Fitting a nanobody to a Veillonella DUF1828 protein

A surface that mixes aromatic rings, acidic side chains and exposed backbone poses a chemical problem: a binder must cover the greasy parts without leaving buried polar groups unpaired. This site on a DUF1828 domain-containing protein from Veillonella is such a surface, built from strands and neighbouring loops.

Target sequence: MNDIKIELIEKFDRWYEFSIYMRAGDFSGKTNFGIMFSDYEKLICDIEKMYMELEGEFLINYEDSDDYVKARFKKYGHLEISAQLGGSWNENFVRLLMHTDQTMLGIILQQLKQLSR

Starting nanobody: QVQLVESGGGLVQAGGSLRLSCAASGSISRFLRSGWYRQAPGKQRELVAAIVRGGKIIYADSVKGRFTLSRDNAKNTVYLQMNSLKPEDTAVYYCNVLLNDQYWGQGTQVTVSS

Computed backbone of the complex, before any changes:
Amino acid sequence: MNDIKIELIEKFDRWYEFSIYMRAGDFSGKTNFGIMFSDYEKLICDIEKMYMELEGEFLINYEDSDDYVKARFKKYGHLEISAQLGGSWNENFVRLLMHTDQTMLGIILQQLKQLSR
Amino acid sequence: QVQLVESGGGLVQAGGSLRLSCAASGSISRFLRSGWYRQAPGKQRELVAAIVRGGKIIYADSVKGRFTLSRDNAKNTVYLQMNSLKPEDTAVYYCNVLLNDQYWGQGTQVTVSS
Repeated sequence: MNDIKIELIEKFDRWYEFSIYMRAGDFSGKTNFGIMFSDYEKLICDIEKMYMELEGEFLINYEDSDDYVKARFKKYGHLEISAQLGGSWNENFVRLLMHTDQTMLGIILQQLKQLSR
Repeated sequence: QVQLVESGGGLVQAGGSLRLSCAASGSISRFLRSGWYRQAPGKQRELVAAIVRGGKIIYADSVKGRFTLSRDNAKNTVYLQMNSLKPEDTAVYYCNVLLNDQYWGQGTQVTVSS
């Protein structure tokens, strides 16, 4: 069972903070990210383009952190989502790989758009 | 679990200065956000200033140019230097960090009199 949940933590002026939870099979993890509003707007636009074209990639990461969520279209409309959630170096973390399609990208887009509401 | 201890609040005349300190019980450089919020009576808690991961500092528009946020990673302490204080700055100031959860200090009262 694959799952993803993106939830707002806090929003002020030009800074959005949110959590990402992901599950791939029996493995799950959760971590927090932050993004400046201008980068958030670009991320939304990039994902909208990916959804329409079924190609391209996006990366959610944070400086000085090993945590990330990356989604990339592969051959035959396959969407590969890879992530590291939970920490850096000598801390607990989960590294996930999810094989999916544009349906999951649509879920991600919808949840990301909810951050601005 | 992270524990936060604020200090440095008090009563000051308009135009005066105060410096708030917040000591954390963990490595402050690991936090996604560390900084200060304030809440005046009858108002919602609002951001004052925050250092976000990557070292960027975000200030509320109402305090830009008057307040300076800094941190000392060796002491796990965040400082808020408040200059040119106005009566509108009167509030309880809370140290706040975000890691896996949000953590809040107990609050320190700042009162700016005319």

Numbering is sequential along each chain and follows no antibody scheme. All structures and binding effects here are computed rather than measured.

Initially, the nanobody's L32, L47, V52 and I58 cover an aromatic patch that includes target F12, W15 and Y62. Binder R30 and R33 form salt bridges with target E91 and E17, respectively. Each trial mutates the template, meaning the best design so far, and is judged against it.

Trial 1 makes G54Y in CDR2, which is predicted to be neutral. The glycine only grazes target E63, and the tyrosine finds no lasting partner. The pose shifts and binder R53 loses its packing on target Y62. The template is unchanged.

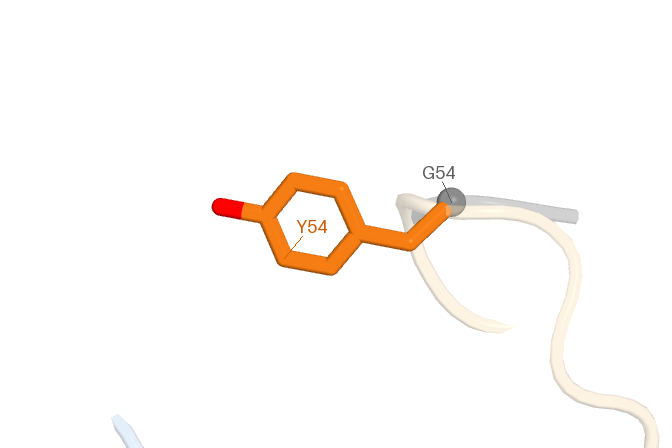
G54Y, with the old binder laid onto the new pose and no target residue near enough to draw; close-ups show old side chains in gray, new ones in orange and target residues in blue. In every panel, a dashed line is a polar contact in that particular model; a bond that most other predictions lack is treated as absent in the text.

In trial 2, R33F in CDR1 is predicted to be deleterious. The arginine lies against target F12 and E17 and pairs with the latter's charge, whereas the mutant has no reliable pose. A phenyl ring probably leaves that carboxylate uncompensated. Arginine stays.

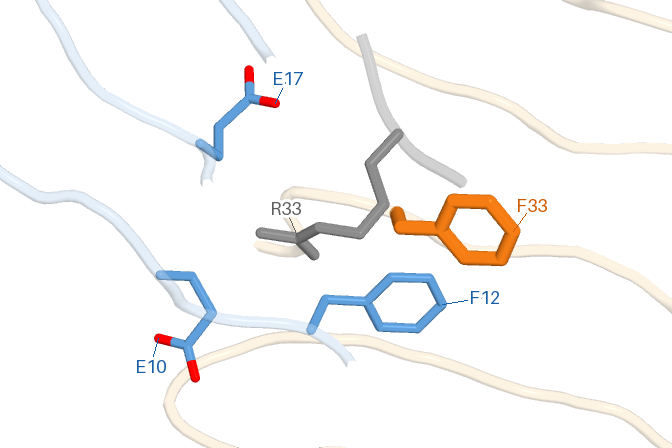
R33F with target E10, F12 and E17.

Trial 3, V52F in CDR2, is also predicted to be deleterious and is dropped. Valine rests on target W15, but with phenylalanine the complex cannot be modelled confidently. The space beside the tryptophan may be too small for a ring.

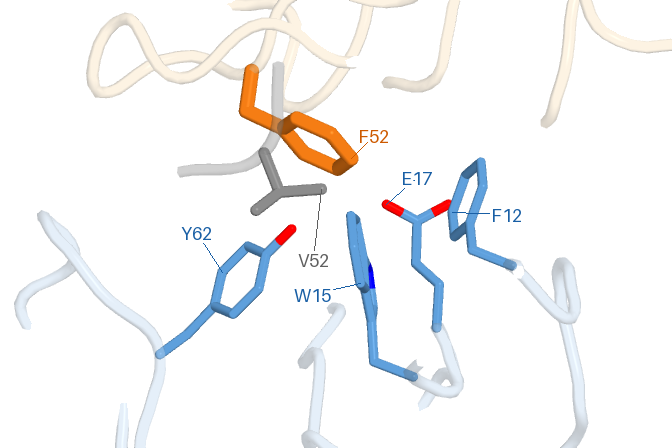
V52F with target F12, W15, E17 and Y62.

The CDR2 mutation I58V, in trial 4, is predicted to be strongly deleterious. Isoleucine spans target F12 and W15, and removing one carbon leaves the binding mode uncertain. This suggests that the position needs reach, and isoleucine is retained.

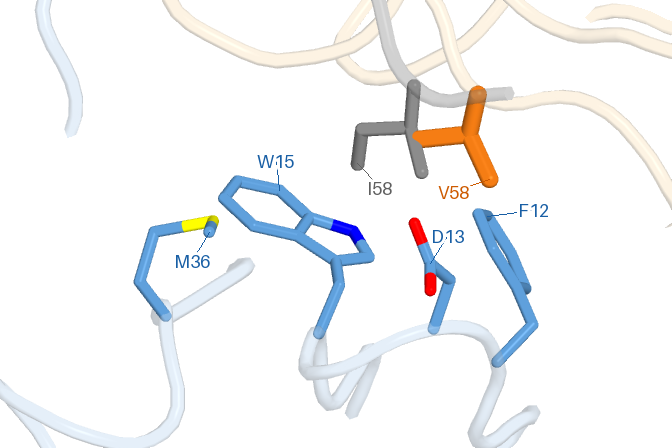
I58V with target F12, D13, W15 and M36.

For R53K in CDR2, trial 5 predicts a neutral effect. Like arginine, lysine leans on target Y62 and hydrogen-bonds to the backbone of target D64, against which it also packs. Either long cation seems able to do this job, so the template stands.

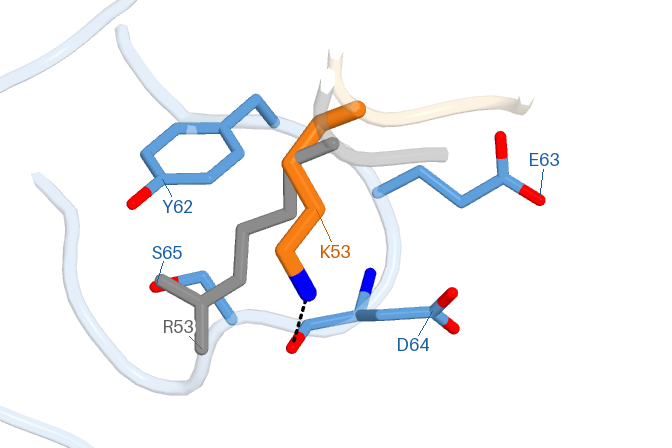
R53K with target Y62, E63, D64 and S65.

Trial 6 combines K56D in CDR2 with L99H in CDR3, and the pair is predicted to be beneficial. Aspartate settles against target M36, which lysine hardly reaches. Histidine keeps the backbone hydrogen bond to target N32 and adds a hydrogen bond to target E91, something a leucine side chain cannot offer. Either mutation could be responsible, and both enter the template.

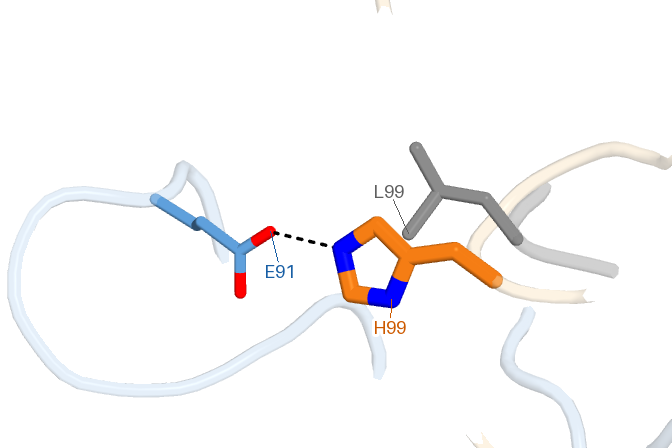
L99H with target E91.

Together, F31I and L32F in CDR1 are predicted to be strongly deleterious in trial 7. Binder F31 has no stable target contact, while L32 nestles among target W15, N32, F33, G34 and Y62. The double mutant has no dependable pose. Crowding of the leucine's niche is plausible, although F31I could also disturb the loop. Neither is kept.

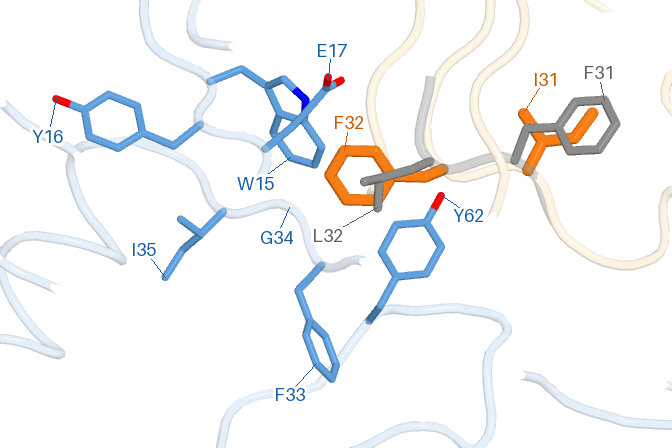
L32F and F31I laid onto the earlier design's pose, with target residues including W15, F33, G34 and Y62.

Trial 8 pairs S34V in CDR1 with H99R and is predicted to be neutral. Binder position 34 makes no steady contact before or after. Arginine keeps the backbone bond to target N32 and forms a salt bridge with target E91, while binder N100 gains hydrogen bonds to target T31, N32 and G86. The added contacts do not explain the flat result, and the template remains as it is.

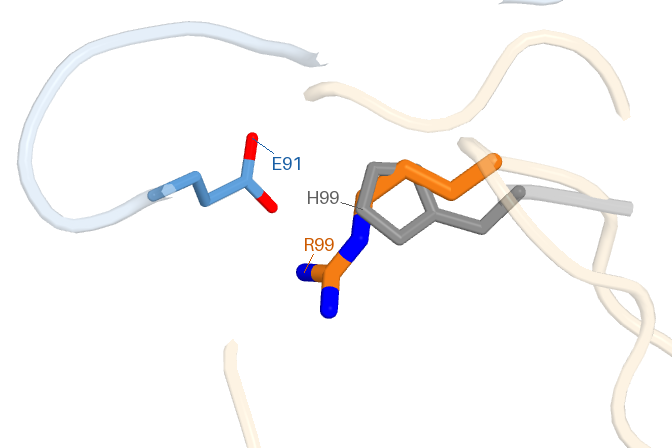
H99R with target E91.

R30F in CDR1, tested in trial 9, is likewise predicted to be neutral. In this template the arginine merely brushes target Y62, D64, S88 and W89. Phenylalanine packs against that tryptophan, apparently to little advantage, and is not adopted.

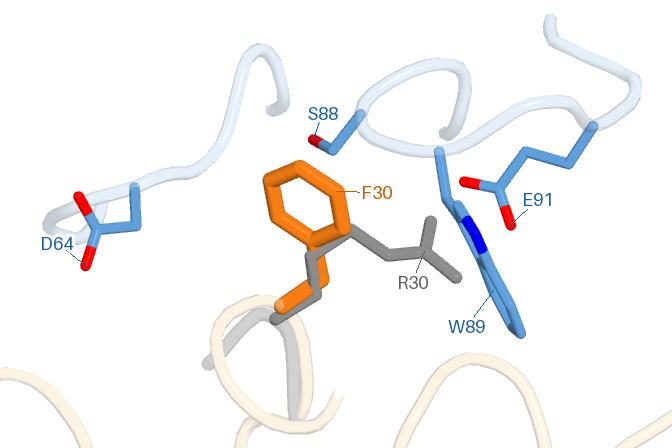
R30F with target D64, S88, W89 and E91.

Trial 10 introduces L32S, with a strongly deleterious predicted effect. Leucine fills the niche between target W15 and Y62, and the serine variant cannot be placed with confidence. A small hydroxyl side chain probably leaves this hydrophobic space unfilled. Leucine stays.

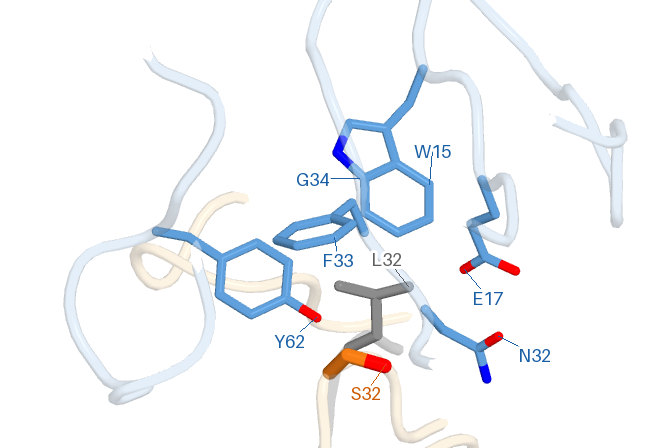
L32S with target W15, E17, N32, F33, G34 and Y62.

In trial 11, I58Q is predicted to be beneficial. Isoleucine contacts target F12, D13 and W15; glutamine gives up the tryptophan but adds a hydrogen bond to the D13 backbone. Elsewhere, binder N100 gains a bond to the backbone of target G86, and binder L32 loses touch with target G34. Glutamine seems to supply the reach that valine lacks, plus a useful polar tip. It joins the template.

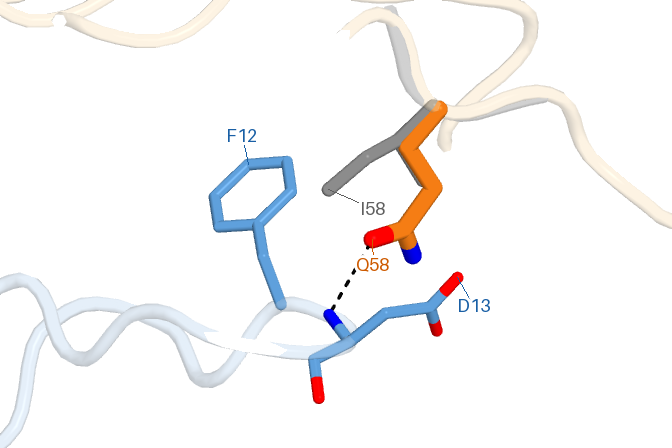
I58Q with target F12 and D13, the old binder laid onto the new pose.

The prediction for trial 12, L98I in CDR3, is deleterious. Leucine lies on target I9 and E17, whereas isoleucine meets target N32 instead. Binder R53 gains packing on target D64, but binder V52 and N100 lose their respective contacts with target F12 and G86. Branching nearer the backbone may fit poorly here, and leucine is retained.

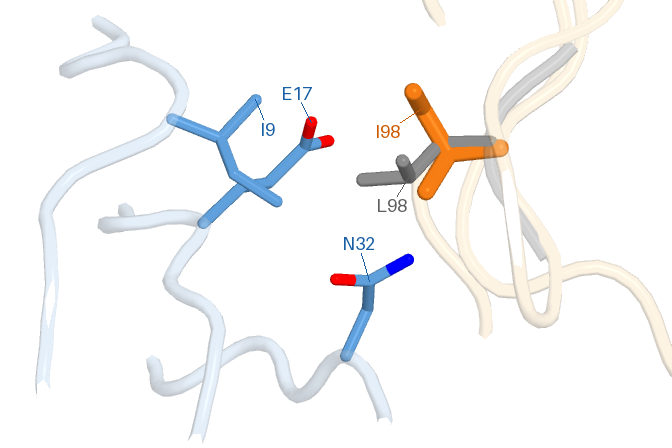
L98I with target I9, E17 and N32.

Trial 13 makes V52N, which is predicted to be beneficial. Valine touches target F12 and W15, and asparagine keeps only the tryptophan, but binder D56 now packs against target R14 and M36. The gain may therefore be indirect, with a compact residue letting CDR2 settle where phenylalanine could not. Asparagine is carried forward.

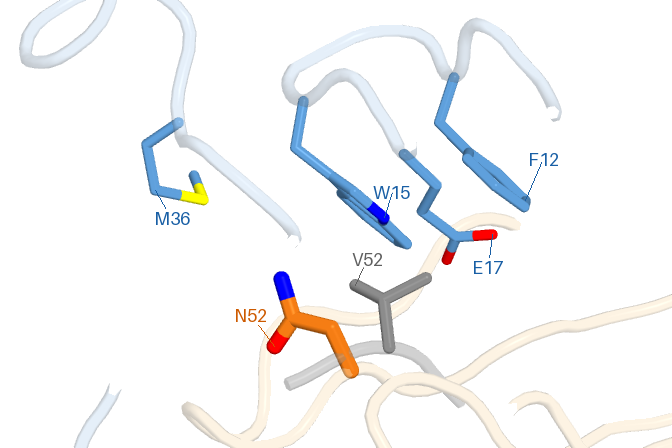
V52N with target F12, W15, E17 and M36.

R30E, in trial 14, is predicted to be neutral. Arginine by now rests on target W89, while glutamate only skims target S88. Tolerance of both a ring and a reversed charge suggests that this position contributes little. The template keeps arginine.

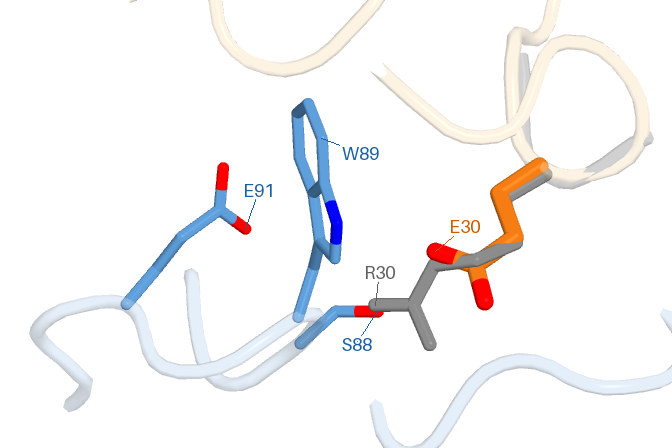
R30E with target S88, W89 and E91.

Trial 15 brings together R33K, R53Y, G54A and D101N, a set predicted to be beneficial. Lysine preserves the salt bridge to target E17, though it loses arginine's bridge to target E10 and packing on F12. Tyrosine stays on target Y62 and trades contacts with target E63 and D64 for packing on G34 and a hydrogen bond to the M36 backbone. Alanine reaches that methionine too, where glycine had no partner. In CDR3, position 101 scarcely meets target N32 either way.

Binder L32 also gains packing on target E17 and G34, and binder L98 on target N32, while binder H99 loses its bond to target E91. A closer fit against the strands may outweigh the lost polar contacts, but no single mutation can be credited. All four enter the template.

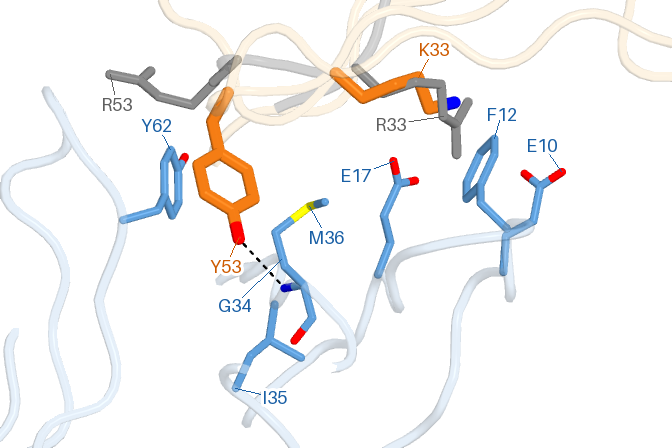
R53Y and R33K with target E10, F12, E17, G34, I35, M36 and Y62.

In trial 16, N52V with L98K is predicted to be strongly deleterious. The template's N52 sits on target W15 and its L98 on target I9, E17 and N32; the mutant yields no trustworthy pose. Since earlier templates accommodate valine, suspicion falls mainly on burying a lysine, even near a glutamate, although this trial does not separate the two. Both are discarded.

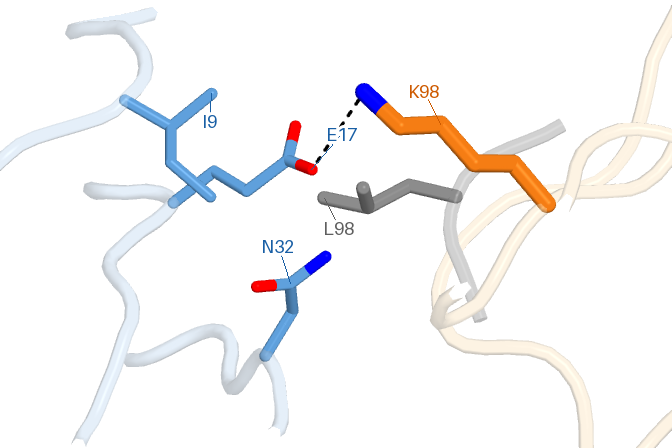
L98K with target I9, E17 and N32.

The best design overall is that of trial 15, predicted to bind far better than the starting nanobody and modelled with a confident interface. It carries R33K, V52N, R53Y, G54A, K56D, I58Q, L99H and D101N.

Final nanobody: QVQLVESGGGLVQAGGSLRLSCAASGSISRFLKSGWYRQAPGKQRELVAAINYAGDIQYADSVKGRFTLSRDNAKNTVYLQMNSLKPEDTAVYYCNVLHNNQYWGQGTQVTVSS

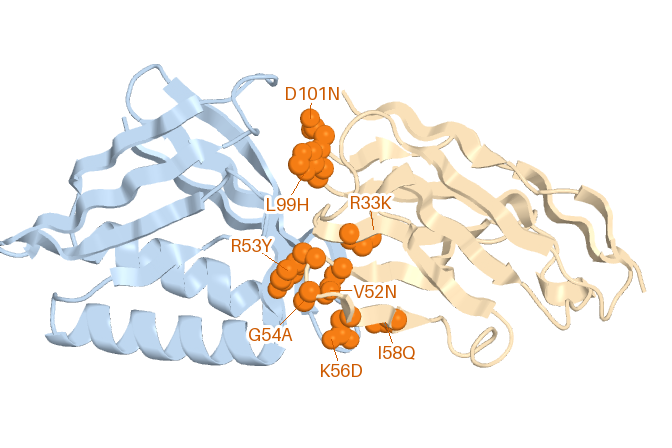
The final complex, with the target in pale blue, the binder in pale orange and side chains that differ from the start as orange spheres.

For this target, the predictions favor a binder with closely fitted leucines at 32 and 98 and a cation at 33 facing target E17. In CDR2 they favor a compact asparagine at 52 beside target W15, and a glutamine at 58 long enough to cover target F12 and bond to the D13 backbone. Binder Y53, A54 and D56 gather around target M36, with the aspartate also pairing with target R14, though each is supported only in combination with other mutations. Framework Y37 meets target E10, and binder residues 99 and 100 make backbone hydrogen bonds to target N32. Binder position 30 is permissive.

The changes to avoid, by these predictions, are a small polar residue and probably a ring at binder position 32, phenylalanine at 33 or 52, a shorter side chain at 58, and altered branching or probably a charge at 98.